Client: The target is a thioester dehydrase from Shewanella, and the binder is a 72-residue minibinder.

Target sequence: MIESQLPRVLERQVEEQQVRLLLALDAGLPFFQGHFPAQPVLPGVAQLDWAIRFGCDYFGYDAEVATLEVLKFQQLMLPDTKIELLLNNQPGQNKFSFSYQLGDSRFASGRVLLAKGEH

Starting design: NNPEDKEFRQSLTKKAKEFFEKLIEEFKKTKKGSKRWEEIRDEALDVLYLLKAEKGIDEKTFEKYLNLLMNN

A model of the two together, with the target as the first chain:
Amino acid sequence: MIESQLPRVLERQVEEQQVRLLLALDAGLPFFQGHFPAQPVLPGVAQLDWAIRFGCDYFGYDAEVATLEVLKFQQLMLPDTKIELLLNNQPGQNKFSFSYQLGDSRFASGRVLLAKGEH
Amino acid sequence: NNPEDKEFRQSLTKKAKEFFEKLIEEFKKTKKGSKRWEEIRDEALDVLYLLKAEKGIDEKTFEKYLNLLMNN
Repeated sequence: MIESQLPRVLERQVEEQQVRLLLALDAGLPFFQGHFPAQPVLPGVAQLDWAIRFGCDYFGYDAEVATLEVLKFQQLMLPDTKIELLLNNQPGQNKFSFSYQLGDSRFASGRVLLAKGEH
Repeated sequence: NNPEDKEFRQSLTKKAKEFFEKLIEEFKKTKKGSKRWEEIRDEALDVLYLLKAEKGIDEKTFEKYLNLLMNN
């Protein structure tokens, strides 16, 4: 059983310095097990895990984080929903931002400084 | 059941804790009631709850920081 299983990507728009993914938060994802039995929610660490893995893969970074910045967790991310993940690279600065959103609703966001340069 | 993924998540929790500790230091130096003070408090509270959920902070330390942020 893989505890950090990535979500299904339903749609993707990939540009050189920007990526937009529509994610399916399947209730069967292991992150919903035991967190919390009365109201399953996606843990903040899983939100970080996904954003960093996707961002590093698309922008060409090793997934070794130097610093996390400007972390916000504004709304709960629930099972069996869809959510958009926006990734914006700042090339040459070893940095990208992420935002989980749907329409005008903001769920979580932050900025990631990678320990090593891109490519 | 993947040890590398568990280690990665633990490393992220550690980095979030470092961010939190920097926010606490800035919070202590920021004028109470200012806009920046409120922003730091809100950001620190978000991360404090992440750390609690990931067992990155024990109950006694969690309550201490919660009191600092809410009663200061």

How does the design sit?

Consultant: Every structure and outcome here comes from computation, not experiment. Two binder helices lie against the target. On the first, Phe8 and Leu12 rest on a target helix, around Leu48, Asp49 and Ile52, while Arg9 meets the target's Phe31 and Val45, and Asp5 forms a salt bridge with its Arg53. Further along, the binder's Lys15 and Phe19 follow the target from Val65 to Leu71, with Lys15 hydrogen-bonding to the backbone of Ala66.

On the second helix, Asp46, Val47, Leu50 and Glu54 cover the target's Gly44, Val45, Leu71 and Phe73. Each step edits the binder and is compared with the baseline, the best design so far.

Client: What happens with leucine 12 to alanine, lysine 22 to leucine and aspartate 46 to valine together?

Consultant: They are predicted to impair binding severely, so none is kept. In the baseline, Leu12 sits against the target's Leu48, Asp49 and Ile52, Lys22 grazes Thr67, and Asp46 lies on Phe73 and hydrogen-bonds to its backbone. The variant has no reliable placement. Alanine might leave a hollow, but the blame cannot be assigned among three edits.

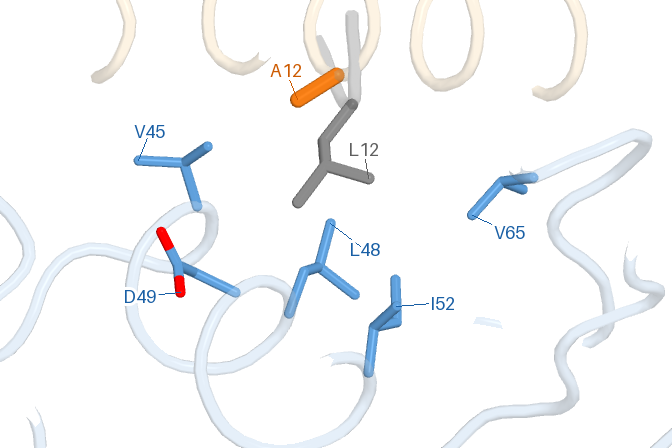
Leucine 12 to alanine, overlaid on the baseline's pose near the target's Leu48, Asp49 and Ile52, with the old side chain gray, the new one orange and target residues blue. Here and below, any dashes link polar atoms that lie close in one sampled model; the text counts only contacts that most of the models share.

Client: And glutamate 54 to glutamine?

Consultant: It ranks far worse and is dropped. Both side chains touch the target's Val45, and the binder's Arg9 even gains a salt bridge to Asp49, so the contacts do not explain the result. Glutamine keeps the shape but loses the negative charge, which may matter here.

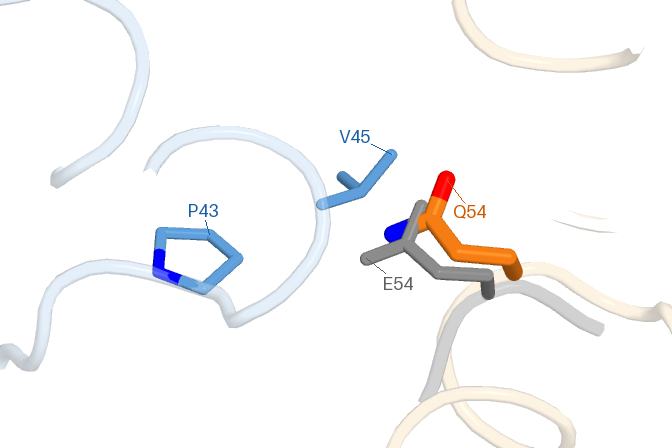
Glutamate 54 to glutamine, beside the target's Pro43 and Val45.

Client: What about serine 11 to methionine?

Consultant: That is predicted to improve binding, and it becomes the baseline. Serine makes no lasting contact, whereas methionine reaches the target's Val65, plausibly covering nonpolar surface that a short polar side chain cannot. Elsewhere, the binder's Lys6 meets the target's Met1, and Leu12 trades Ile52 for Val45.

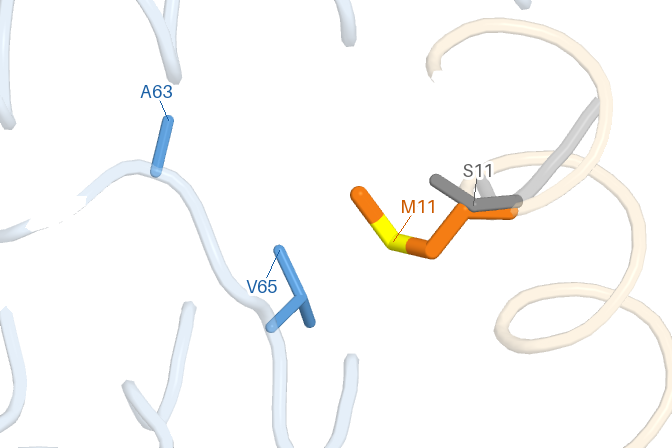
Serine 11 to methionine, with the target's Ala63 and Val65.

Client: How does leucine 12 to methionine fare?

Consultant: The variant is expected to be a much weaker binder, so leucine stays. Leu12 nestles against the target's Val45, Leu48 and Asp49; with methionine, the model finds no convincing arrangement. Both are hydrophobic, which suggests that leucine's compact, branched shape counts as well.

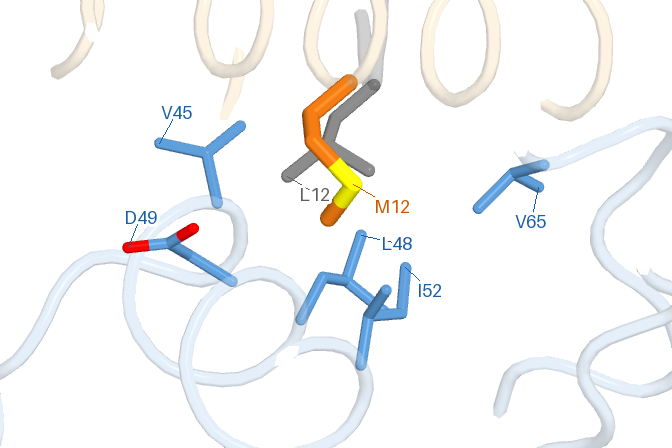
Leucine 12 to methionine, near the target's Val45, Leu48, Asp49 and Ile52.

Client: And leucine 12 to tyrosine?

Consultant: By the model, it is far less likely to bind. No dependable pose replaces leucine's fit against the target's Val45, Leu48 and Asp49. A rigid ring with a hydroxyl probably suits this spot poorly, again pointing to shape. Leucine is retained.

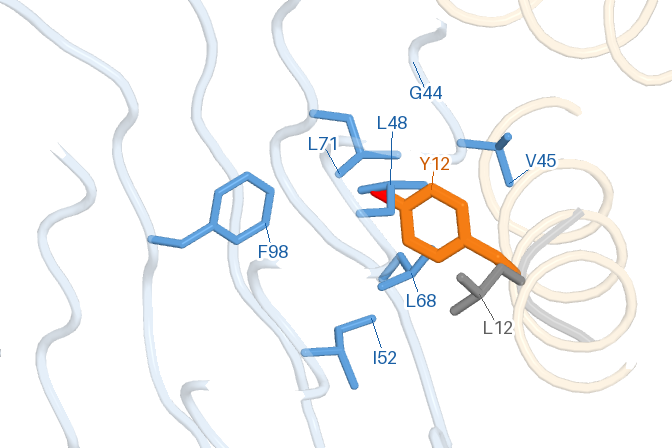
Leucine 12 to tyrosine, overlaid on the baseline's pose among target residues including Val45, Leu48, Ile52 and Leu68.

Client: What does aspartate 46 to glycine do?

Consultant: It ranks better and is carried forward. Aspartate's hydrogen bond to the backbone of the target's Phe73 disappears, and glycine only brushes that residue, but the binder's Val47 now packs against it. Lys6 lets go of the target's Met1. Removing the side chain may let the helix settle closer, or spare a charge from being partly buried beside an aromatic ring.

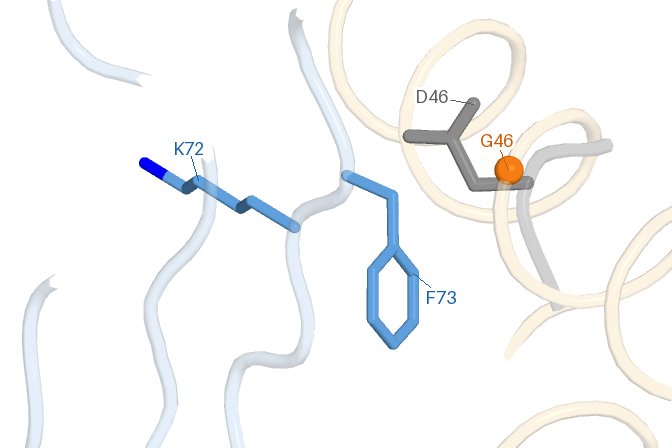
Aspartate 46 to glycine, next to the target's Lys72 and Phe73.

Client: What of asparagine 1 to serine, phenylalanine 19 to leucine and alanine 53 to glutamate in one step?

Consultant: This design is expected to be a stronger binder, and all three edits enter the baseline. Position 1 has no stable contact either way. Phe19 lies along the target's Glu69, Val70 and Leu71, whereas Leu19 meets Leu68 and Leu71, a good hydrophobic match. Ala53 holds nothing, but the longer Glu53 hydrogen-bonds to the target's His35 and rests against it and Pro43.

The binder's unedited Glu43 also leaves the target's Lys72, lies against Val70 and hydrogen-bonds to the backbone of Val70 and Leu71, while Val47 loses Phe73. No single edit can take the credit.

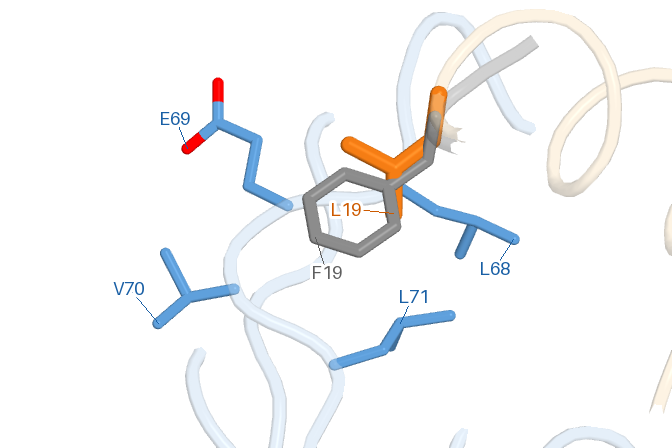
Phenylalanine 19 to leucine, alongside the target's Leu68, Glu69, Val70 and Leu71.

Client: And arginine 36 to lysine?

Consultant: Predicted binding is essentially unchanged, and the baseline stands. Neither side chain has a steady hold on the target, and the positive charge is preserved.

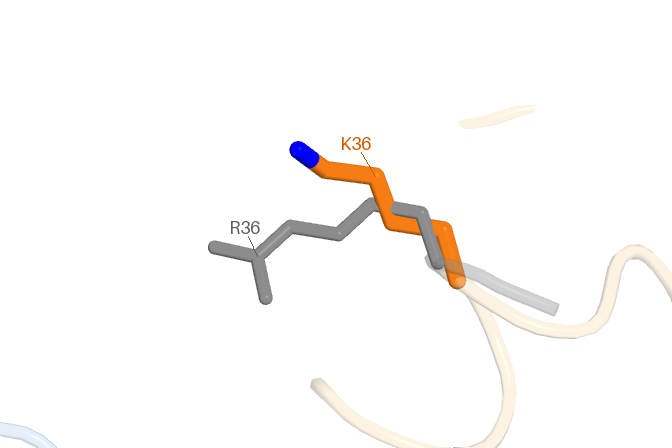
Arginine 36 to lysine, with no target residue close enough to draw.

Client: What about glutamate 43 to lysine?

Consultant: The edit is predicted to impair binding greatly and is discarded. Glu43 hydrogen-bonds to the backbone of the target's Val70 and Leu71, presumably by accepting from its NH groups. Lysine's amine can only donate, and the variant cannot be placed with confidence.

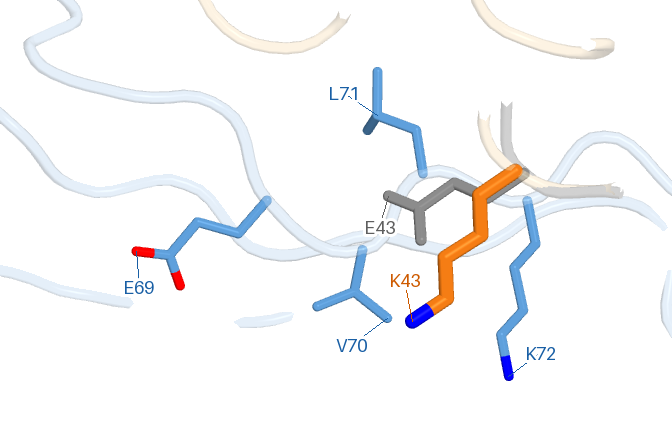
Glutamate 43 to lysine, overlaid on the baseline's pose by the target's Glu69, Val70, Leu71 and Lys72.

Client: And glutamate 43 to arginine?

Consultant: It ranks worse, so glutamate remains. Arginine lies against the target's Lys72 but makes neither backbone hydrogen bond, consistent with a need for an acceptor. The binder's Asp5 also loses a hydrogen bond to the backbone of the target's Ser4, and Leu19 slips off Leu68.

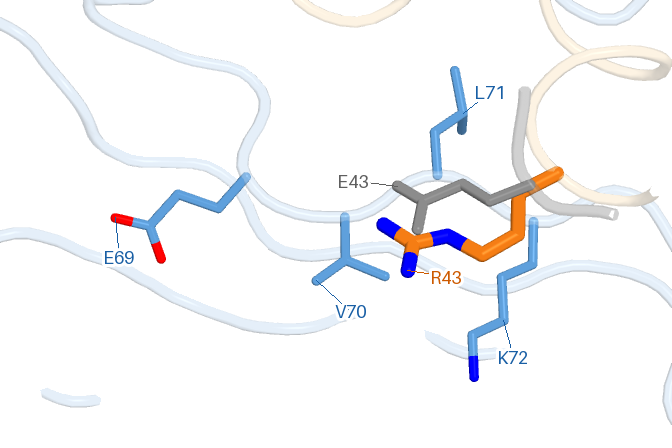
Glutamate 43 to arginine, facing the target's Glu69, Val70, Leu71 and Lys72.

Client: How about glutamate 43 to phenylalanine?

Consultant: A much weaker binder is expected, and the edit is set aside. No trustworthy pose emerges. A nonpolar ring cannot replace glutamate's hydrogen bonds to the target's Val70 and Leu71, so covering this stretch with bulk seems insufficient.

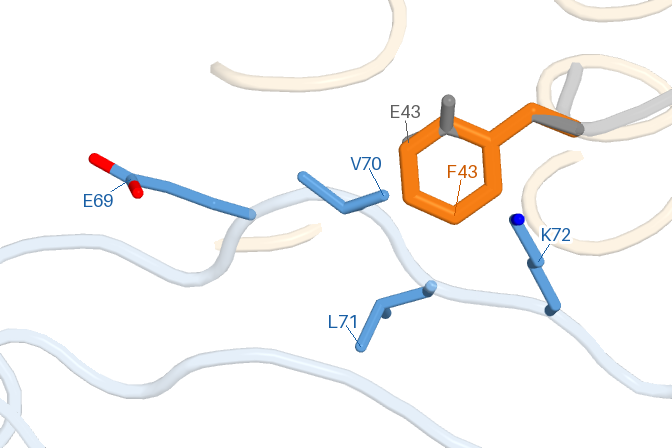
Glutamate 43 to phenylalanine, overlaid on the baseline's pose near the target's Val70, Leu71 and Lys72.

Client: What happens with glutamate 43 to glutamine, glycine 46 to phenylalanine and glutamate 53 to proline?

Consultant: Together they make the design far less likely to bind, by the model, and none is adopted. Its position on the target becomes uncertain. Glutamine could weaken the bonds to the target's Val70 and Leu71, phenylalanine could crowd Phe73 where glycine only brushes it, and proline cannot make the His35 hydrogen bond and may distort the helix. This step does not separate those possibilities.

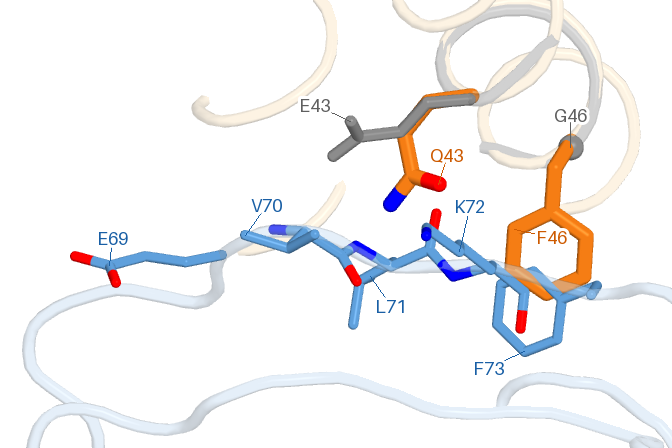
Glutamate 43 to glutamine and glycine 46 to phenylalanine, overlaid on the baseline's pose along the target's Glu69 to Phe73.

Client: And lysine 14 to glutamine?

Consultant: It ranks about level with the baseline, which keeps lysine. Neither residue engages the target consistently, so this charge appears dispensable.

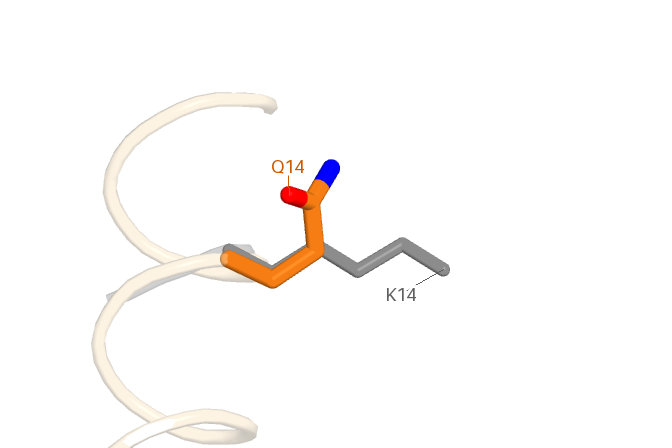
Lysine 14 to glutamine, with no target residue within drawing range.

Client: What does leucine 19 to arginine do?

Consultant: The variant is about as likely to bind, by the model, and leucine stays. Arginine keeps the contact with the target's Leu68 and exchanges Leu71 for Glu69. Its hydrocarbon stem may stand in for leucine while its charged tip tolerates an acidic neighbor, though no salt bridge appears.

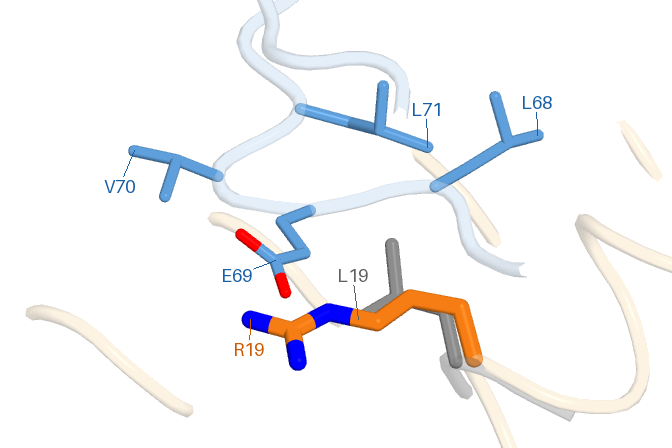
Leucine 19 to arginine, beside the target's Leu68, Glu69, Val70 and Leu71.

Client: And glutamate 54 to proline?

Consultant: That is predicted to impair binding and is not kept. Proline gives up glutamate's contact with the target's Val45, and the binder's Leu12 loses Val45 too, although Leu50 gains Leu48. Proline can disturb a helix, but glutamine keeps the contact and also ranks worse, so the missing charge is a possible common cause.

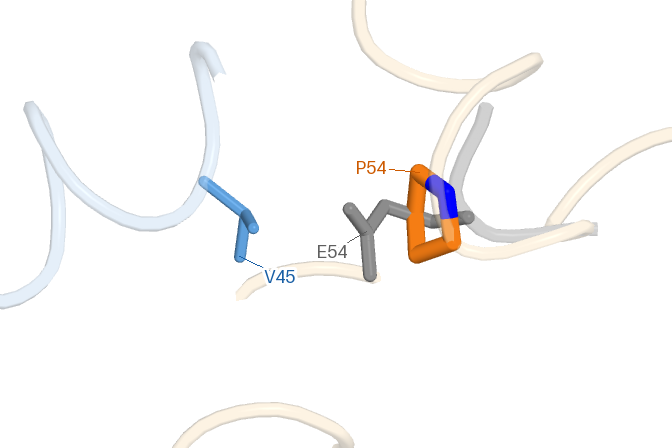
Glutamate 54 to proline, near the target's Val45.

Client: What about glutamate 4 to serine?

Consultant: Predicted binding hardly moves, and the baseline is unchanged. Neither side chain has a lasting target contact. The binder's Glu53 stops packing against the target's His35, at no evident cost.

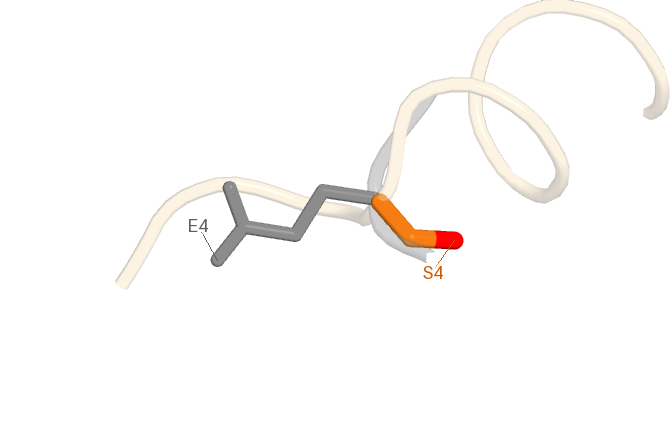
Glutamate 4 to serine, with no target residue near enough to show.

Client: And glutamate 18 to lysine?

Consultant: It ranks far worse, so glutamate is retained. Glu18 only skims the target's Ala66, and lysine makes no steady contact. The binder's Lys15 gains a hydrogen bond to the backbone of the target's Val65, while Leu19 loses Leu68. Such small shifts hardly explain so large a drop; perhaps reversing the charge unsettles Lys15, one helical turn away.

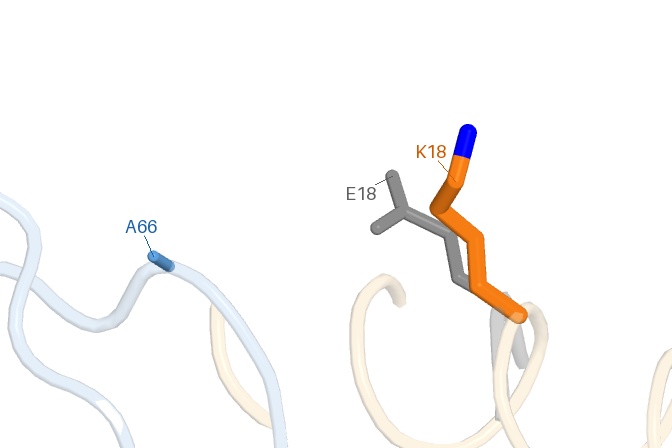
Glutamate 18 to lysine, by the target's Ala66.

Client: Which design is best overall?

Consultant: The one carrying Ser1, Met11, Leu19, Gly46 and Glu53. It ranks far better than the start, and its interface is predicted with confidence.

Final design: SNPEDKEFRQMLTKKAKELFEKLIEEFKKTKKGSKRWEEIRDEALGVLYLLKEEKGIDEKTFEKYLNLLMNN

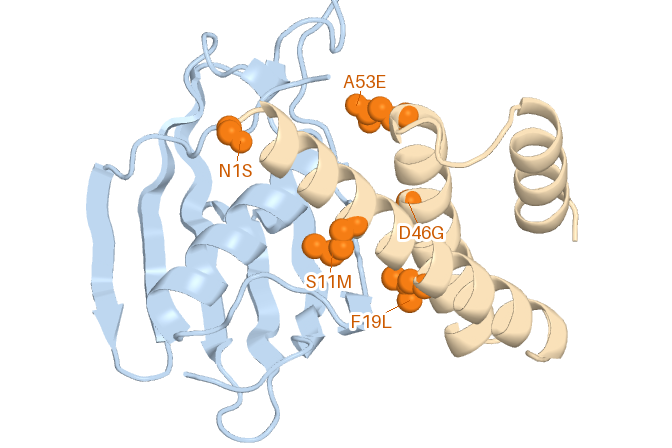
The whole final complex, with the target pale blue, the binder pale orange and side chains that differ from the start as orange spheres.

Client: So what does this target want from a binder?

Consultant: The predictions favor a nonpolar center with well-placed polar groups around it. On the first helix, they favor leucine at 12 against the target's Val45, Leu48 and Asp49, and methionine at 11 reaching Val65. Position 19, by Leu68, accepts leucine or arginine. The binder's Asp5, Phe8, Arg9, Lys15, Val47 and Leu50 also carry the modelled interface, though no edit tests them.

On the second helix, they favor glutamate at 43 to accept hydrogen bonds from the backbone of the target's Val70 and Leu71, and glycine over aspartate at 46, beside Phe73. Glu53 suits the target's His35, but its own contribution is not isolated. Glu18 and Glu54 are favored for reasons the contacts leave unclear, while positions 4, 14 and 36 tolerate the polar swaps tried.

The predictions argue against methionine or tyrosine at 12, positive or aromatic side chains at 43, lysine at 18, and glutamine or proline at 54.